Student: The target is the nucleotide exchange factor GrpE from Nitrososphaeria, possibly just one domain: MTYEDLIHDSITFFENAQKRTMEKIEQTERESTKLQLNKELEAFEHLKGYWNQEKLRLELNKKYSSS

The starting nanobody is: QVQLVESGGGLVQAGDSLRLSCAASGRTTSSYEMGWFRQALGKEREFVAVIRGLTGSTYYTDSVKGRFTISRDNAKNTVYLQMNSLKPEDTAVYYCARSRLLYPLNPPSPSSYDYWGQGTQVTVSS

In silico complex, binder last:
């Protein structure tokens, strides 16, 4: 497992978690539950953001090194 | 904290095109829904176009479908509104806005948005 594989798998994991959470929001009628599920989306977005930063950092390093 | 700055407005003739830009300050997530709203003189602020951040889905008010295109460049933290075939009835102050929630619960309306830009004037002469 490469670091690039870890980055990819981590982003995919949180994307899938957000997709399932959005589906739960659509299936739930209680507004307080929908608001809590939105907070979960925000938590996943924050965690995904870390890995998106790592992805960008790695891509920039490759671009600089190959020019 | 988020600040939104619109640009690209101006005075044009009917049939012309304009591209509006909305630059967001702050490097938080780009996954929030972003929207363009407009307010003509003497009217209430109305929904024009939105782009959902998590899904990429776009929605348009009927009067602009086929003429306006909303898009997002996450690398630049910028949202665009390409306005083609402009008509005098498109004359308004155009506002960029960011949704309060990552996955909004209601149809696009001003009450669902908590950050607003200052607005940019678009005037279309006949």
């Amino acid at each position: 497992m490469t670091y690039e594989d870890l980055i990819h798998d981590s982003i995919t994991f949180f994307e899938n978690a957000q997709k399932r959470t959005m589906e739960k929001i659509e299936q739930t009628e209680r507004e307080s539950t929908k608001l809590q599920l939105n907070k979960e989306l925000e938590a996943f977005e924050h965690l995904k953001g870390y890995w998106n930063q790592e992805k960008l950092r790695l891509e920039l390093n490759k671009k600089y090194s190959s020019s | 904290q988020v600040q939104l700055v619109e640009s690209g407005g101006g005075l044009v003739q009917a049939g012309d095109s304009l591209r509006l830009s909305c630059a967001a300050s702050g490097r938080t997530t780009s996954s929030y829904e972003m929207g363009w709203f407009r307010q003509a003189l003497g009217k209430e602020r109305e929904f024009v176009a939105v782009i959902r951040g998590l899904t990429g889905s776009t929605y348009y008010t009927d009067s602009v479908k086929g003429r306006f295109t909303i898009s997002r460049d996450n690398a630049k933290n910028t949202v665009y509104l390409q306005m083609n075939s402009l008509k005098p009835e498109d004359t308004a102050v155009y506002y960029c806005a960011r949704s309060r929630l990552l996955y909004p619960l209601n149809p696009p309306s001003p009450s669902s948005y908590d950050y607003w830009g200052q607005g940019t004037q678009v005037t279309v002469s006949s």

Where do they meet?

Tutor: On a helical surface of the target, including hydrophobic M22, I25, L35 and L41 and polar E26, K34, N38, E42 and E45. Numbering is sequential along each chain, not an antibody scheme. All structures and outcomes here are computed predictions, untested by experiment.

Student: The first step mutates the nanobody's CDR1 with R27→T and Y32→V. What happens?

Tutor: Predicted affinity falls. R27 and Y32 only graze the target's Q53 and E42, respectively, yet the variant cannot be placed reliably. Either mutation could be responsible.

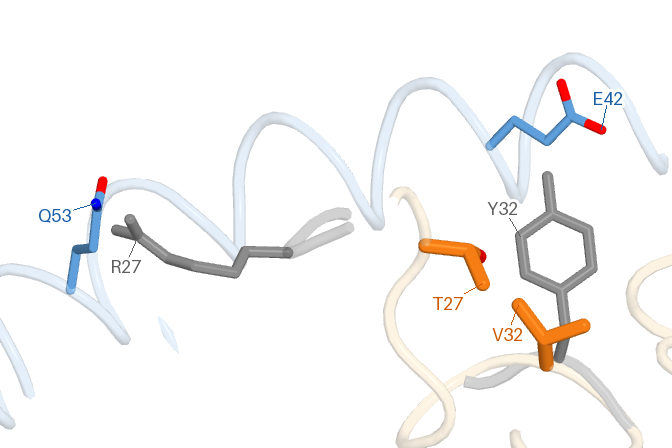
R27→T and Y32→V laid onto the earlier pose near Q53 and E42, with old side chains gray, new ones orange and target residues blue. In every panel, a dashed line is a polar contact in that particular model; only those that persist from model to model count as bonds in the text.

Student: What about T29→H, also in CDR1?

Tutor: Predicted binding is about the same. Threonine has no stable contact, and histidine just brushes the target's E45. The binder's L102 gains E45 while its L101 loses target L35, perhaps an even trade. We keep the starting design.

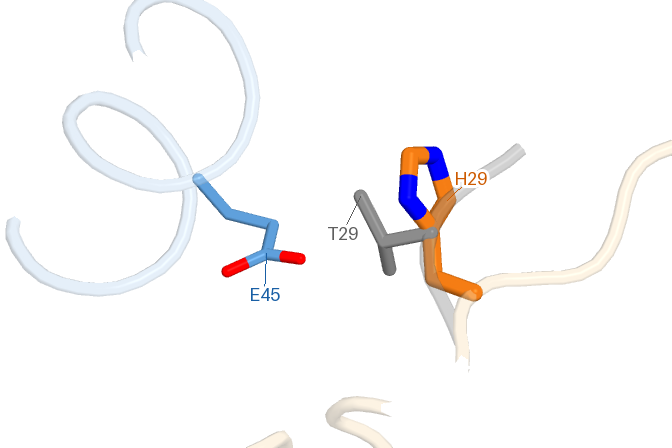
T29→H with target E45.

Student: And Y103→R in CDR3?

Tutor: It is less likely to bind, by the model. Tyrosine rests against the target's M22, I25, E26 and L41 and hydrogen-bonds to E26, while its backbone bonds to N38. Arginine keeps I25 and the backbone bond and forms a salt bridge with E26, but loses M22 and L41. Charge apparently cannot replace the ring's hydrophobic coverage.

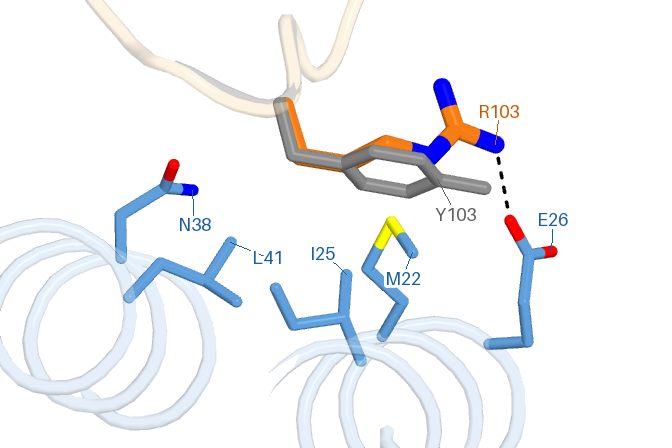
Y103→R with target M22, I25, E26, N38 and L41.

Student: How does Y103→K compare?

Tutor: It is predicted to diminish binding too. No dependable pose emerges, which fits the idea that a flexible, charged chain is a poor substitute for that ring.

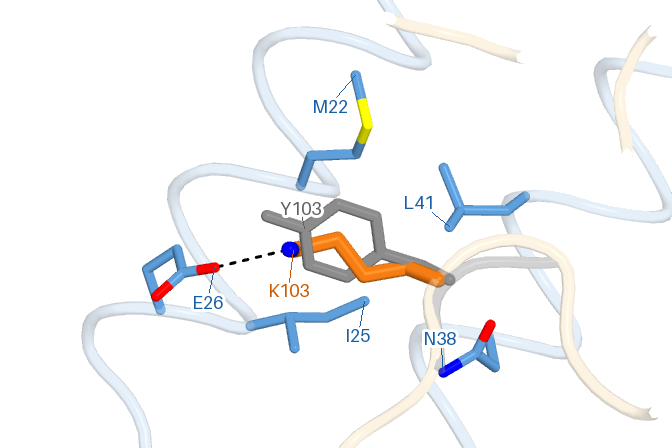
Y103→K with target M22, I25, E26, N38 and L41.

Student: What does L105→P do in CDR3?

Tutor: Predicted affinity rises sharply, making this the best design so far. Leucine lies against the target's K34 and L35, whereas proline only skims K34, and the binder's L101 loses L35 too. Those losses don't explain the gain. Proline restricts the backbone, so it may hold the loop in a suitable shape.

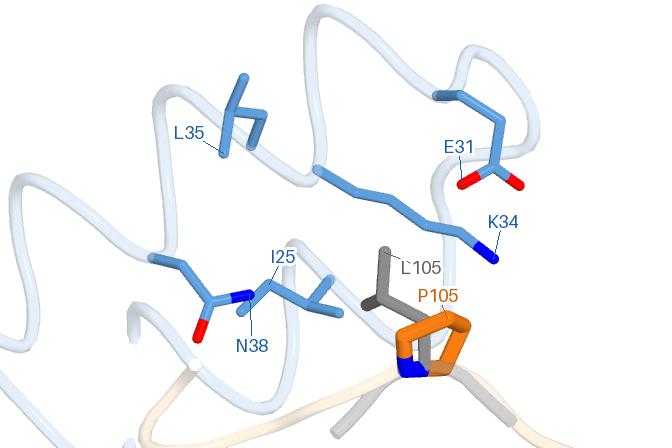
L105→P with target I25, E31, K34, L35 and N38.

Student: With that carried forward, what about neighboring P104→S?

Tutor: The model makes it less likely to bind. Neither residue touches the target consistently, but the binder's Y103 loses target L41 while P105 picks up target I25. Removing this proline may shift the loop.

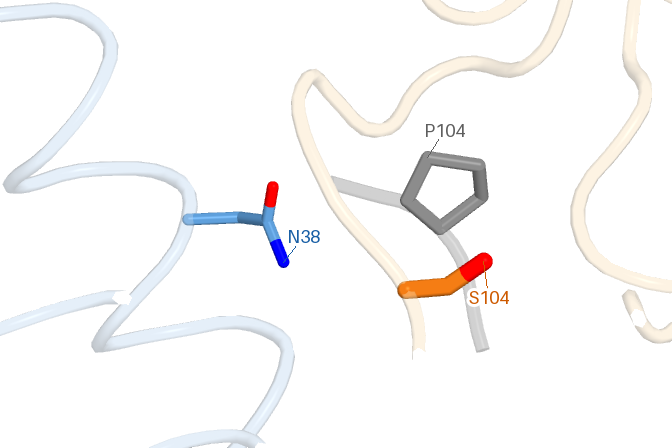
P104→S with target N38.

Student: Suppose P104→S comes with T29→F?

Tutor: Predicted affinity drops steeply. Neither position makes a lasting contact before or after. Y103 again loses target L41, and P105 meets target I25 and K34. The drop exceeds that for serine alone, implicating phenylalanine in this combination, though the contacts don't show why.

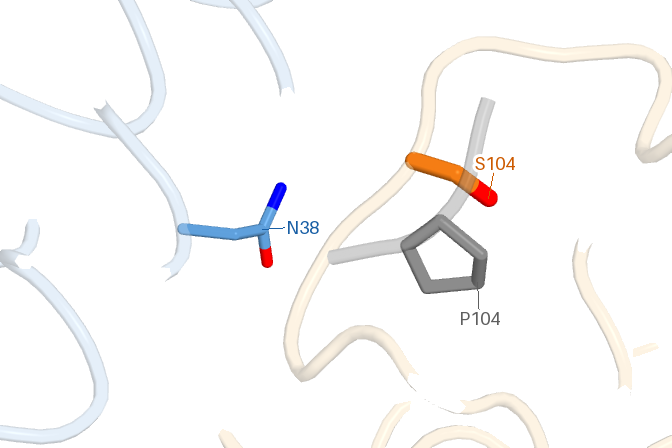
P104→S with target N38.

Student: And P104→S with P108→R, further along CDR3?

Tutor: That pair is predicted to boost binding and becomes the best design so far. Neither position engages the target steadily, old or new. P105 settles against target K34, and Y103 loses target L41. Since serine alone is unfavorable, R108 seems to make the difference, perhaps through loop shape or attraction to nearby acidic residues. It is never tested alone.

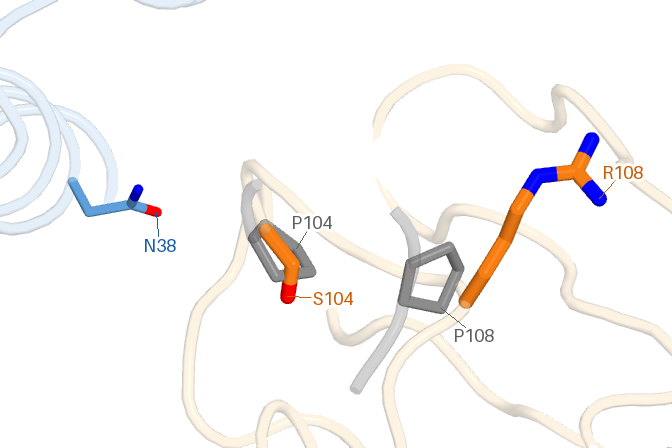
P104→S and P108→R with target N38.

Student: Building on that design, what does L101→S do in CDR3?

Tutor: Binding becomes far less likely, by the model. In the best design so far, L101 nestles against the target's L35 and N38. With serine the pose is uncertain, plausibly because a small polar group cannot cover that surface.

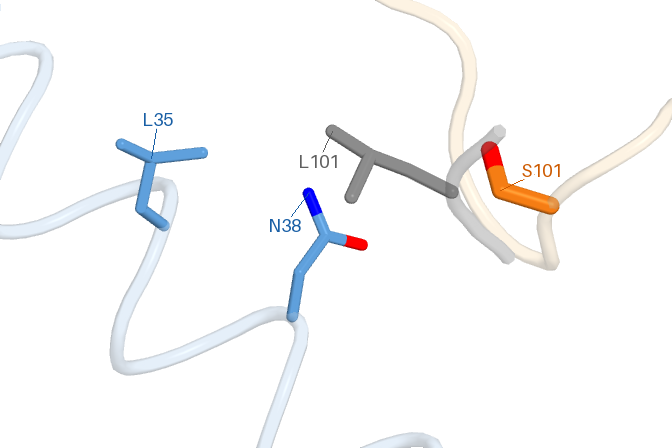
L101→S with target L35 and N38.

Student: What about S31→Q in CDR1 together with Y103→S?

Tutor: Predicted affinity falls a long way. S31 touches and hydrogen-bonds to the target's E45, and Y103 spans its M22, I25 and E26. The variant has no trustworthy pose. Losing the ring is a plausible cause, but glutamine may contribute.

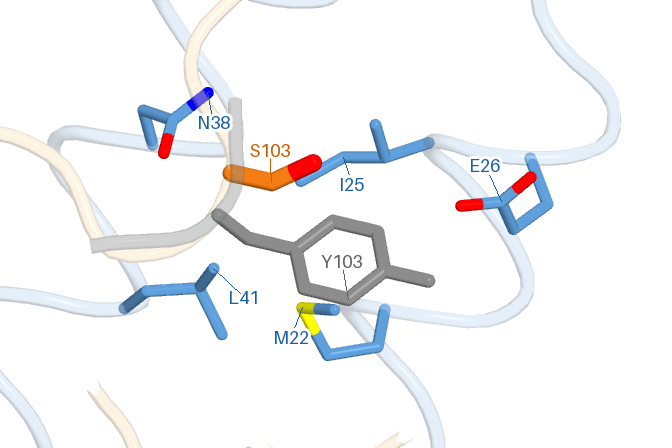
Y103→S with target M22, I25, E26, N38 and L41.

Student: How about T55→A in CDR2 with L101→I?

Tutor: They are predicted to diminish binding greatly. Alanine hardly reaches the target's M22, which threonine sits against. Isoleucine keeps the target's N38 but loses L35, perhaps because it branches closer to the backbone. Both contacts thin out, so neither mutation takes sole blame.

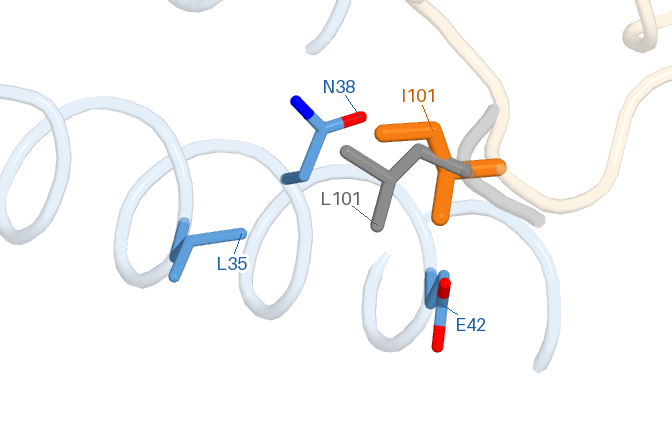
L101→I with target L35, N38 and E42.

Student: What happens with Y32→K?

Tutor: Predicted affinity hardly moves. Tyrosine's light touch on the target's E42 disappears, and lysine finds no regular partner, suggesting that contact matters little. The mutation is not kept.

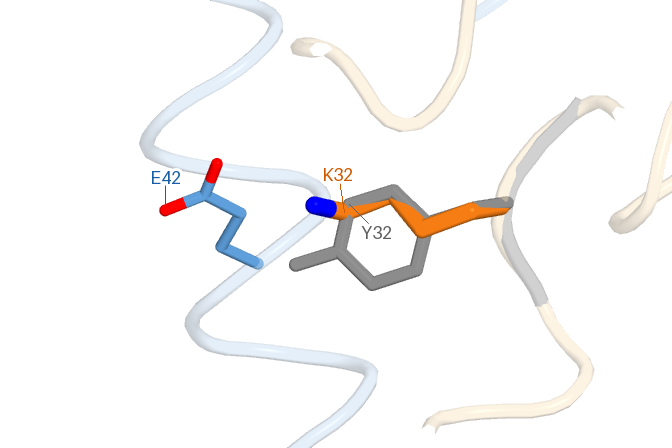
Y32→K with target E42.

Student: And L54→V in CDR2 with L101→S?

Tutor: By the model, this is much less likely to bind. L54 leans on the target's M22 and L41, and L101 on its L35 and N38, but the variant's placement is unreliable. L101→S does similar damage alone, so we learn little about valine.

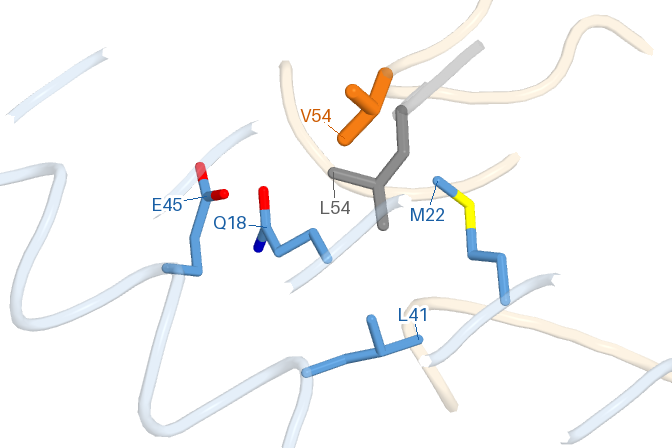
L54→V laid onto the earlier pose, with target Q18, M22, L41 and E45.

Student: What does L101→Y give?

Tutor: Lower predicted affinity. Tyrosine retains the target's N38 but loses L35. With serine also unfavorable, the position seems to need leucine's particular fit, which bulk alone doesn't supply.

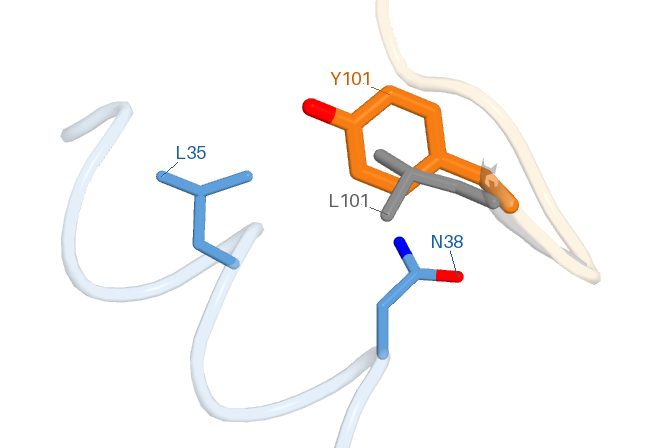
L101→Y with target L35 and N38.

Student: How do L54→Y and P105→G fare together?

Tutor: Predicted binding weakens greatly. Tyrosine keeps the target's M22, loses L41 and hydrogen-bonds to Q18 and E45, while glycine only grazes target K34. The binder's R52 gains a salt bridge with target E26, but S31 and L102 lose their packing against target E45, and T55 loses target M22. Tyrosine may crowd its neighbors, or glycine may loosen CDR3; this step cannot separate them.

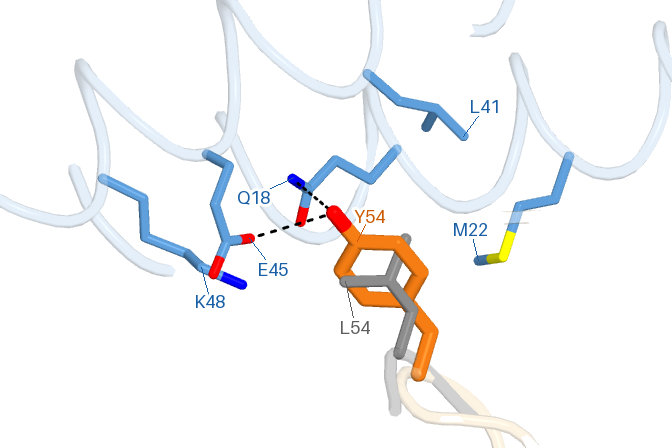
L54→Y with target Q18, M22, L41, E45 and K48.

Student: What about Y32→R?

Tutor: Predicted binding is essentially unchanged, so it is not kept. Arginine turns a faint contact with the target's E42 into a salt bridge. At the interface's edge, competition from water may cancel the benefit.

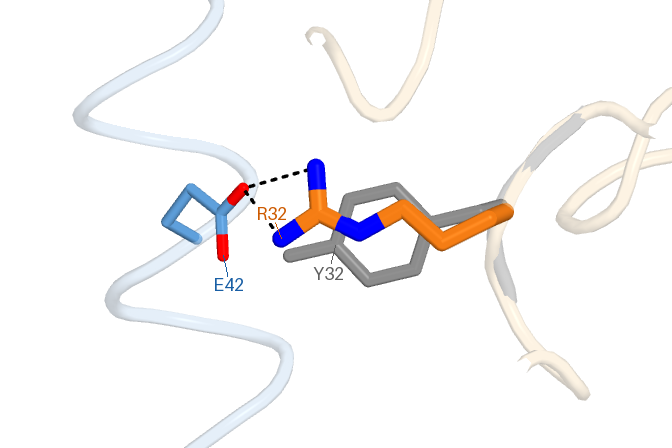
Y32→R with target E42.

Student: Which design comes out best overall?

Tutor: The one carrying P104→S, L105→P and P108→R, with a confidently modelled interface and far higher predicted affinity than the start: QVQLVESGGGLVQAGDSLRLSCAASGRTTSSYEMGWFRQALGKEREFVAVIRGLTGSTYYTDSVKGRFTISRDNAKNTVYLQMNSLKPEDTAVYYCARSRLLYSPNPRSPSSYDYWGQGTQVTVSS

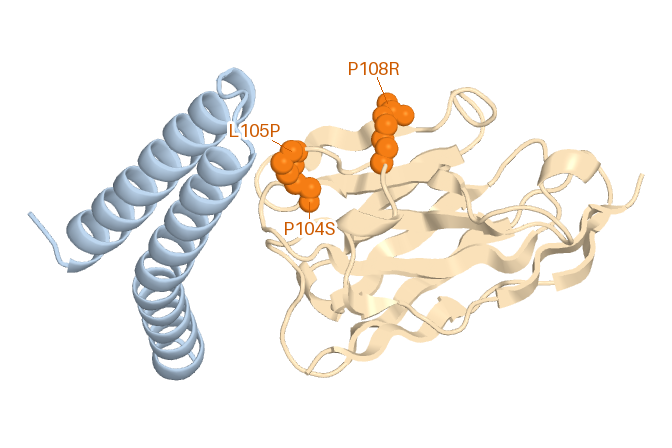
The final complex, with the target pale blue, the binder pale orange and side chains that differ from the start as orange spheres.

Student: So what does this target want from a binder?

Tutor: The predictions favor a well-fitted CDR3. Keep tyrosine at 103, covering the target's M22 and I25 and hydrogen-bonding to E26, and leucine at 101 against target L35 and N38. L102, never varied, meets target L41, E42 and E45, and the backbones of 102 and 103 both bond to target N38. Proline is favored over leucine at 105, and serine at 104 only alongside arginine at 108.

The binder's L54 and T55 cover target M22, and its small polar S31 bonds to target E45. Retaining them is prudent, though they are only mutated in pairs with other positions.

The predictions argue against positive charge at 103 and against serine or tyrosine at 101. They also give no reason to chase salt bridges at the expense of hydrophobic fit: no step that adds one improves predicted binding.